Designing a minibinder against a prolyl-tRNA synthetase associated domain

The target was a prolyl-tRNA synthetase associated domain-containing protein from unclassified Clostridioides.

Target sequence: MFFVSDIYKEAPIKFDTPLQKEVYKILQNLSIEFERVDTDEAITMEDCVQIDKKLDMKMVKTLFLCNRQKTAFYLFIMPGDKPFKSANFSNALGVSRVSFAPAELMETMLGTKIGAATIFSAILDNDNIIQVVFDKDVVNEEWYGCSDGTTTSYMKIKTTQVIHDFLPFVCHTPSIIEL

Starting binder: MRRLSEEENERRRLKVLKEIFEEILEEAEEKGMSDEEIEELGAELAFNWAPSIYDKVMRYATQEGLVKFFEMVSQ

Modelled complex:
Amino acid sequence: MFFVSDIYKEAPIKFDTPLQKEVYKILQNLSIEFERVDTDEAITMEDCVQIDKKLDMKMVKTLFLCNRQKTAFYLFIMPGDKPFKSANFSNALGVSRVSFAPAELMETMLGTKIGAATIFSAILDNDNIIQVVFDKDVVNEEWYGCSDGTTTSYMKIKTTQVIHDFLPFVCHTPSIIEL
Amino acid sequence: MRRLSEEENERRRLKVLKEIFEEILEEAEEKGMSDEEIEELGAELAFNWAPSIYDKVMRYATQEGLVKFFEMVSQ
């Protein structure tokens, strides 16, 4: 049976990645409260539903996209239950056709495991080469549910603090699109 | 409580991979899709259904790759 822990309000005792460690340092520094769970690796849609039920939130889907020339990169955050179509994204943002970034770039640029793309990867983007983009429906949710950069730890935080506290701290001004 | 073993996780990943590639194969045969179209569909299915296996999906998301995948799993 897919494991989901009790809810914790403090950081993990041990960290699997350097990014995961920085996430919790920064959340504490900014006084951003969170609820989190440890899980088995979330592989199926039912696994994600179980996490959402435990934390009482809707987990976002975070996609790492780029143009054909790999000169522009986007971290697109959308509702987890909404299907993604790259043409719709490109049209709404008014940019050249995008595709999913290669798996190698996801690991090296985002500092995450495959499948664990997260807004927190903006911590590592010191040159601001990644444009953060929100689906409007995400902005309209009170709670923001996401990975901490791993496939086995998930959290809930206030959407307003992601947008107004975290993103300014890492110097990333988001675009908002409607799909 | 009891955590899933790596062996159980591999069985779960393989099941999802098979489901994704069955969906791709069905649509590719119906529409006569190019390798580029197969790759794009594979990426979309992976990120909509099982992002953690995206790299495994993309390894086989071509016409030749689909054949190799199903030959491998049928052994």

All structures and effects on binding were computed from models of the complex, and none was measured.

Round 1. The starting binder, the first template, received R to V at position 2, R to F at position 3 and P to N at position 51. Predicted affinity was much lower. In the N-terminal loop, R3 had formed a salt bridge with target D40 and a hydrogen bond to the target T39 backbone, and phenylalanine could supply neither. N51, like the proline, rested against target G115. The lost polar contacts may have contributed, and the edits were discarded.

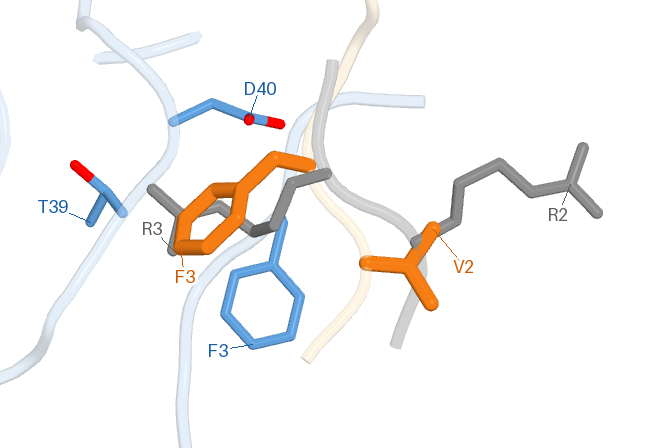
R to F at position 3 and R to V at position 2 near target F3, T39 and D40, with old side chains gray, new ones orange and target residues blue. These views use one predicted model apiece and draw its polar contacts as dashes; the description keeps to bonds found in a majority of the models.

Round 2. The edits M to L at position 1 and E to K at position 40 were predicted to weaken binding. Reversing the charge in helix 2 removed a salt bridge with target R97, while L1 only grazed target F3, where methionine had packed. Either loss could have mattered. The template stayed.

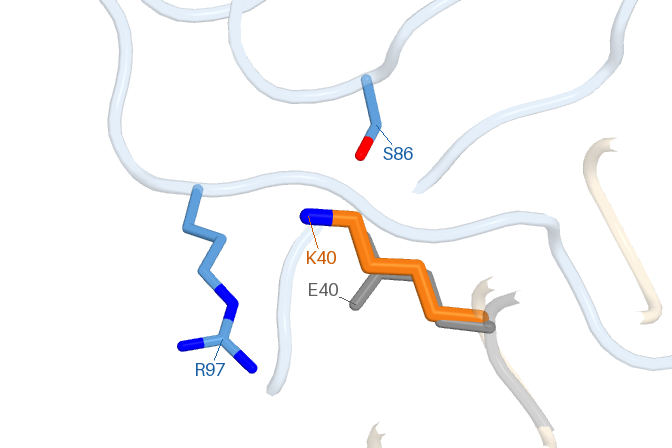
E to K at position 40, with target S86 and R97.

Round 3. Helix 3 received S to L at position 52 and Y to F at position 54, and predicted affinity was much higher. Leucine packed against target E41, G115 and T151, which serine had only brushed. Y54 had hydrogen-bonded to the target A101 backbone, whereas F54, lacking the hydroxyl, settled against target K61, L63 and F100. The binder shifted, and its N9 gained a hydrogen bond to the target E41 backbone. Better nonpolar packing plausibly favored this arrangement. Both edits entered the template.

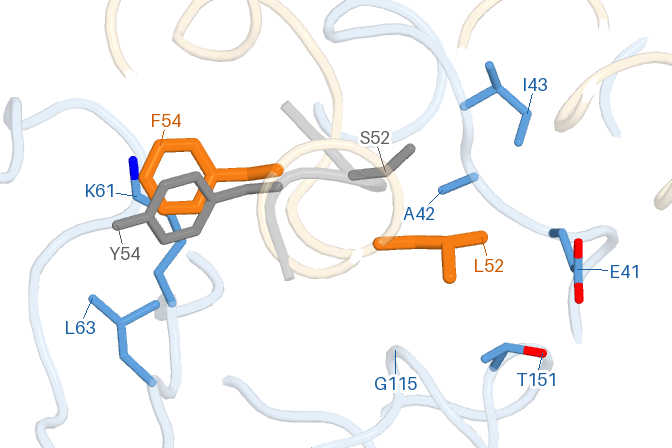
Y to F at position 54 and S to L at position 52, with the old binder overlaid on the new pose, near target E41, K61, L63 and T151.

Round 4. Together, N to Q at position 9, P to I at position 51 and D to Q at position 55 were predicted to be very damaging. Q9 still bonded to target E41, but the binder moved. Position 51 left target M59 and K61 for F100 and M106, and position 55 exchanged its hydrogen bond to target G115 for one to A103. Helix 3 apparently fitted less well there, and the edits were dropped.

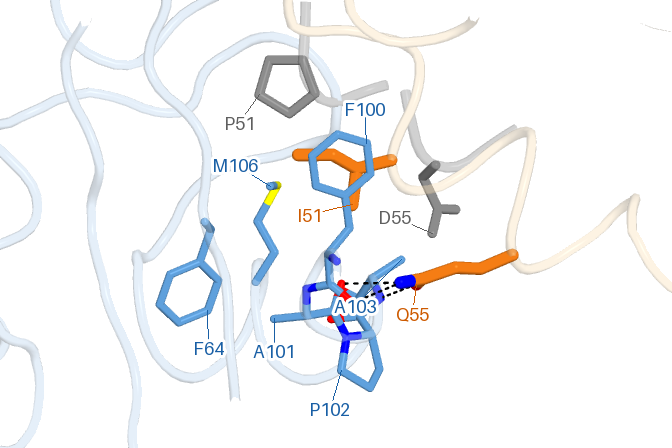
P to I at position 51 and D to Q at position 55, with the old binder overlaid on the new pose, near target F100, P102, A103 and M106.

Round 5. The edits F to G at position 47 and D to E at position 55 were predicted to strengthen binding. Aspartate had hydrogen-bonded to the target backbone at G115, and the longer glutamate reached A116 and A117 as well. Consecutive backbone amides can cradle a carboxylate, which may explain the gain. Glycine gave up packing against target D81, K82 and P83, while binder E39 picked up target S99 and F100. Both edits were carried forward.

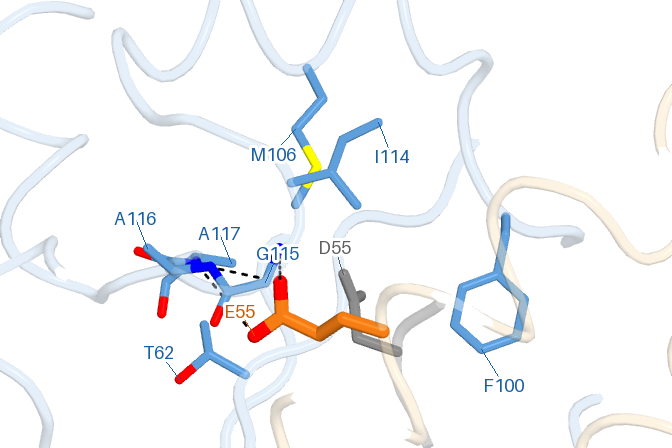
D to E at position 55, with target G115, A116 and A117.

Round 6. With E to D at position 55 and R to V at position 59, predicted affinity was about unchanged. The shorter acid lost its hydrogen bonds to target G115 through A117, while valine preserved arginine's packing against target A103 and I114. The contacts did not explain why that loss cost so little. The template was retained.

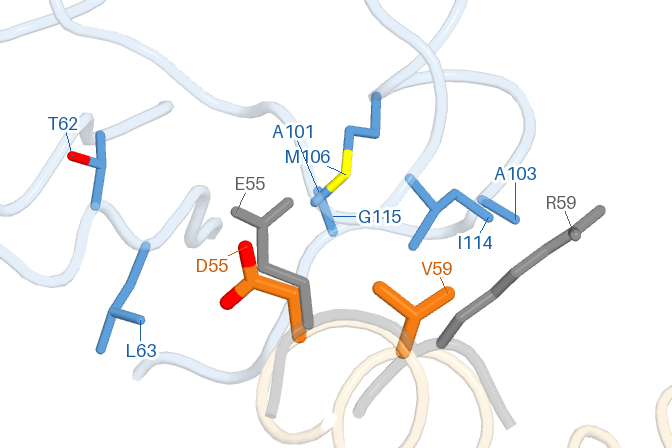
E to D at position 55 and R to V at position 59, with target A103, I114 and G115.

Round 7. Changing M to D at position 1 and L to Y at position 52 was predicted to weaken binding greatly. Aspartate lost methionine's contacts with the nonpolar target M1 and F3. Tyrosine, perhaps too large for leucine's place by target E41 and T151, lay against target I114 instead. Binder R3 and N9 also lost hydrogen bonds. Neither edit was kept.

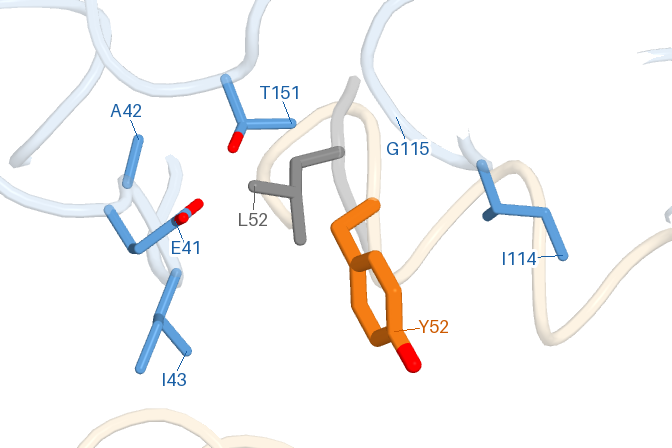
L to Y at position 52, with target E41, I114 and T151.

Round 8. Helix 2 received G to M at position 47 and N to D at position 48. Predicted affinity was far lower. Methionine reached target P83, and position 48 still only skimmed target M45. Farther away, binder L4 and N9 lost their hydrogen bonds to target D40 and E41, suggesting that the edits disturbed the seating of the N-terminal segment. Both were set aside.

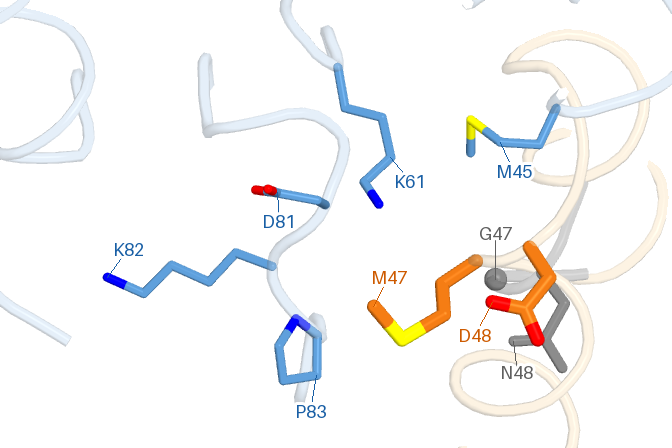
G to M at position 47 and N to D at position 48, with target M45 and P83.

Round 9. The combination of A to E at position 43, L to S at position 52 and R to Y at position 59 was predicted to be tolerated, without a clear gain. E43 hydrogen-bonded to target S86, and Y59 added packing against target M106. Serine traded leucine's packing against target E41 and T151 for contact with G115 and a bond to the A42 backbone. Gains and losses may have cancelled, and the template stood.

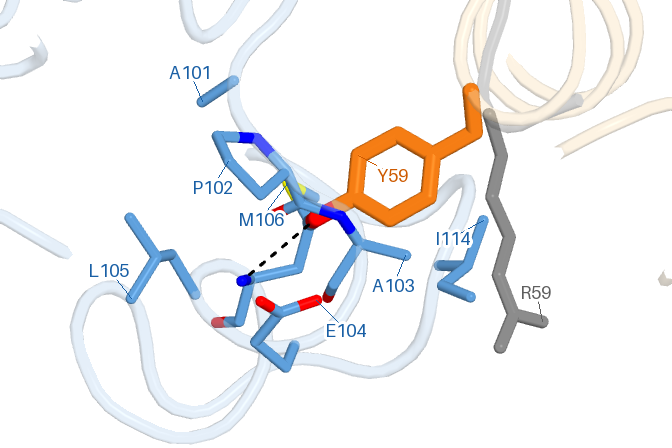
R to Y at position 59, with target A103, M106 and I114.

Round 10. After V to I at position 16 and P to V at position 51, predicted affinity was much lower. I16 kept target I43 and added T44, but the binder shifted, taking position 51 from target M59 and K61 to A103 and M106. Binder L52 and F54 lost packing too. As in round 4, proline's rigid ring may have been needed to position the start of helix 3. The edits were rejected.

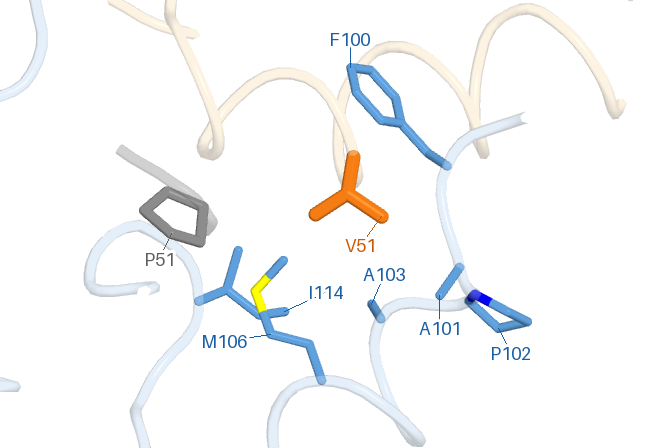
P to V at position 51, with the old binder overlaid on the new pose, near target A103 and M106.

Round 11. The edits L to Q at position 4 and E to S at position 39 were predicted to be severely damaging. Q4 lost leucine's packing and backbone hydrogen bond with target D40. Serine, apparently too short, lost glutamate's packing against target S99 and F100 and its bond to the F100 backbone. With separate patches affected, neither edit could be singled out, and neither was kept.

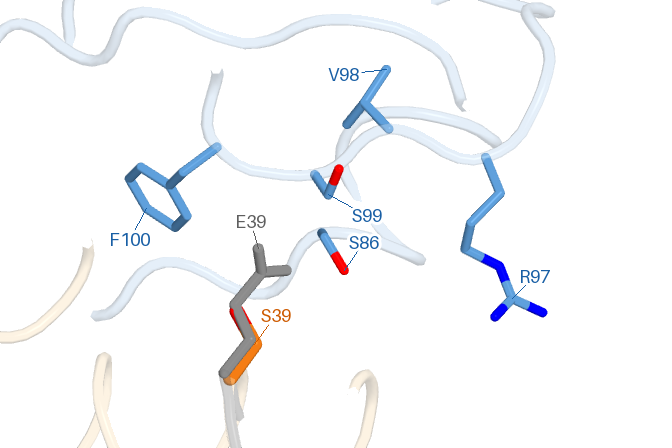
E to S at position 39, with target S99 and F100.

Round 12. Introducing L to I at position 4 and G to I at position 47 was predicted to weaken binding sharply. I4 preserved the contacts with target D40, and I47 gained packing against target D81, K82 and P83. However, binder N9 lost its bond to target E41, and binder V16 left target I43. As in round 8, bulk at position 47 may have come at the expense of helix 1. The template was unchanged.

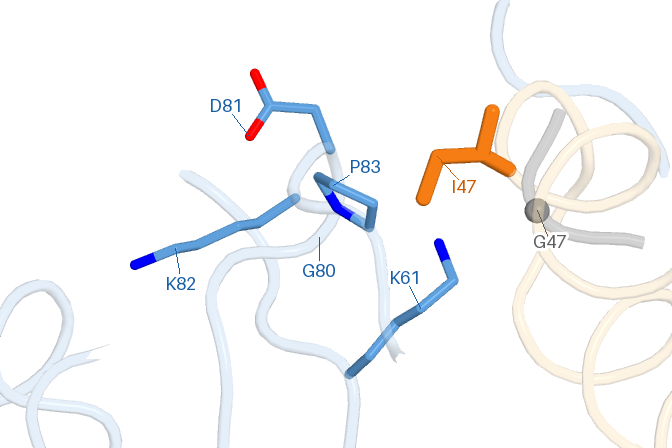
G to I at position 47, with target D81, K82 and P83.

Round 13. With N to G at position 9 and L to A at position 52, predicted affinity was lower. Glycine had no side chain to bond to target E41, and alanine touched target G115 in place of E41 and T151. Binder R12 also lost its contacts, including a salt bridge with target D47. The smaller residues probably loosened the hold around target E41, and both were discarded.

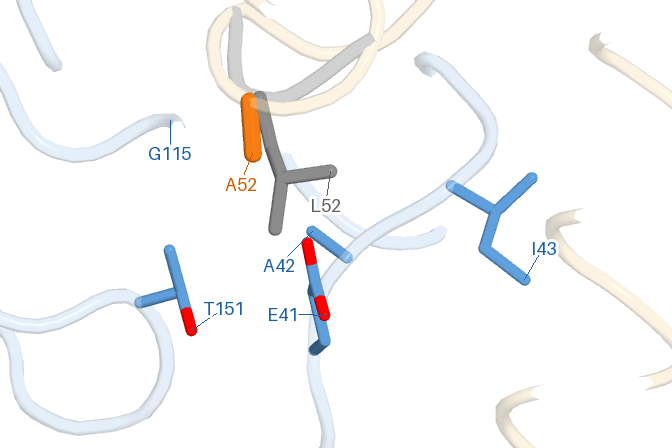
L to A at position 52, with target E41, G115 and T151.

Round 14. The edits R to M at position 12, A to Q at position 43 and L to Q at position 52 were predicted to be damaging. Arginine had bonded to the target E41 backbone, lain against target I43 and paired with target D47, whereas uncharged methionine made no lasting contact. New hydrogen bonds from Q43 to target S86 and from Q52 to target A42 apparently did not compensate. The template remained.

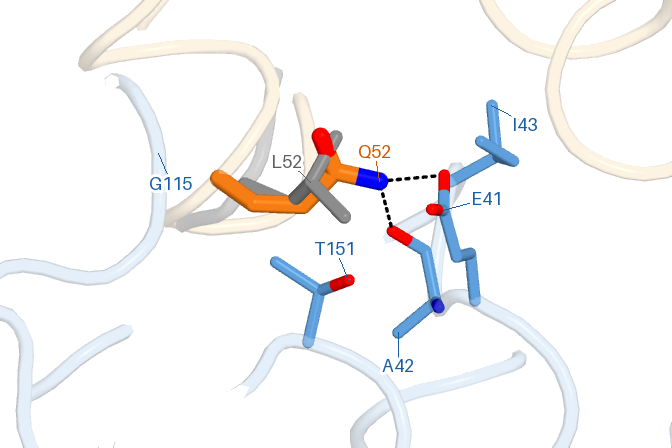
L to Q at position 52, with target E41, A42 and G115.

Round 15. Pairing M to E at position 1 with R to K at position 13 gave far lower predicted affinity. Lysine maintained the salt bridge with target E41, but glutamate lost methionine's packing against target M1 and F3. Binder N9 and R12 lost their hydrogen bonds to target E41, and binder E10 came close to that acid, possibly adding repulsion. The edits were dropped.

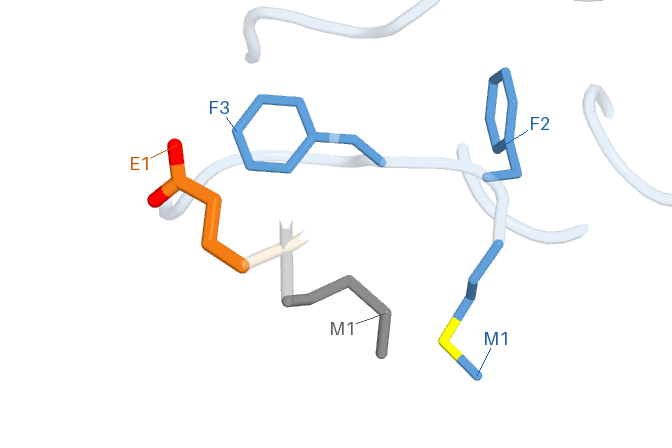
M to E at position 1, with target M1, F2 and F3.

Round 16. The edits E to D at position 40, A to S at position 50 and R to H at position 59 were predicted to be advantageous. In the loop before helix 3, serine kept alanine's contacts and added hydrogen bonds to the target A42 and I43 backbone. Histidine left target A103 but retained I114, packed against F100, A101 and M106, and bonded to the A101 backbone. D40 hardly reached target R97, so the other edits seemed likelier contributors, though none was tested alone. All three joined the template.

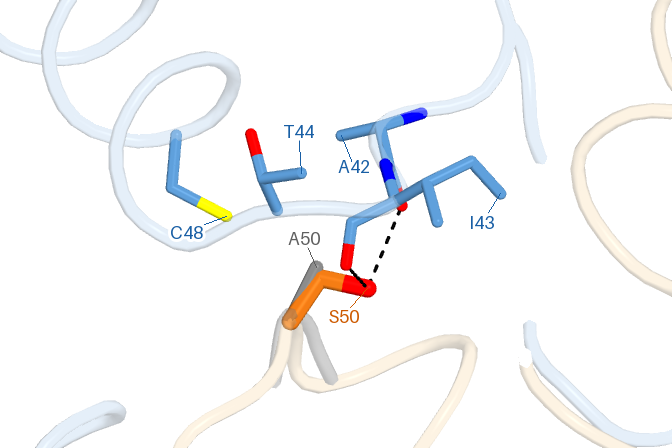
A to S at position 50, with target A42 and I43.

Round 17. Helix 1 received R to P at position 12 and R to Q at position 13, and predicted affinity was lower. Both new residues touched target I43, and Q13 hydrogen-bonded to target E41, but the salt bridges with target D47 and E41 disappeared. Removing positive charge beside these acids probably hurt, and proline may also have strained the helix. Neither edit was adopted.

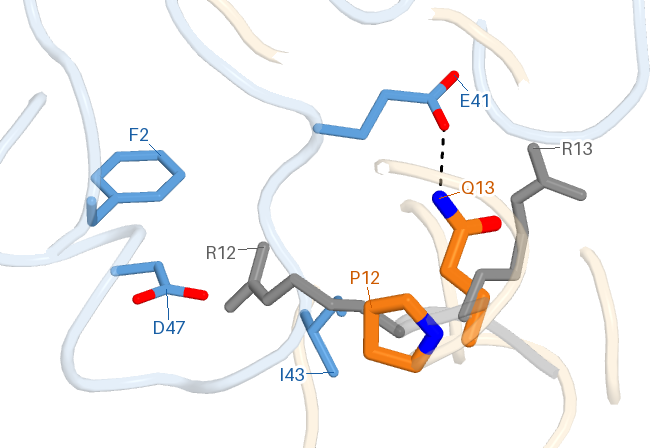
R to P at position 12 and R to Q at position 13, with target E41, I43 and D47.

The best design was the template from round 16, which differed from the start by D40, G47, S50, L52, F54, E55 and H59. Its interface was modelled with confidence, and its predicted affinity was much higher than the starting binder's.

Final binder: MRRLSEEENERRRLKVLKEIFEEILEEAEEKGMSDEEIEDLGAELAGNWSPLIFEKVMHYATQEGLVKFFEMVSQ

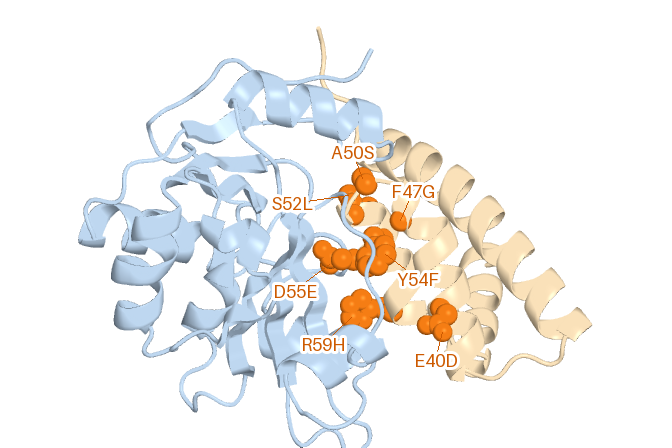
The final complex, with the target pale blue, the binder pale orange and side chains that differ from the start as orange spheres.

Because edits always came in groups, the preferences at single positions remained inferences. Along target T39 to D47, the predictions favored backbone hydrogen bonds and positive charge: binder R3, L4, N9 and a small polar S50 bonded to the target backbone, while R12 and R13 paired with the target's acids. Nonpolar binder residues covered the nearby surface, with M1 on target M1 and F3, and V16, W49 and I53 on target I43.

In helix 3, the predictions favored proline at position 51, leucine at 52 and phenylalanine at 54, although serine at 52 was tolerated in one combination. Glutamate at 55 suited the target G115 to A117 backbone, and histidine at 59 suited the patch around target M106 and I114, but both positions accepted alternatives. The predictions disfavored designs that replaced binder P51, put an acid at position 1, removed the arginine at 12, placed tyrosine at 52 or returned bulk to 47. Added packing elsewhere was generally not predicted to make up for losing the hydrogen bonds to target D40 and E41.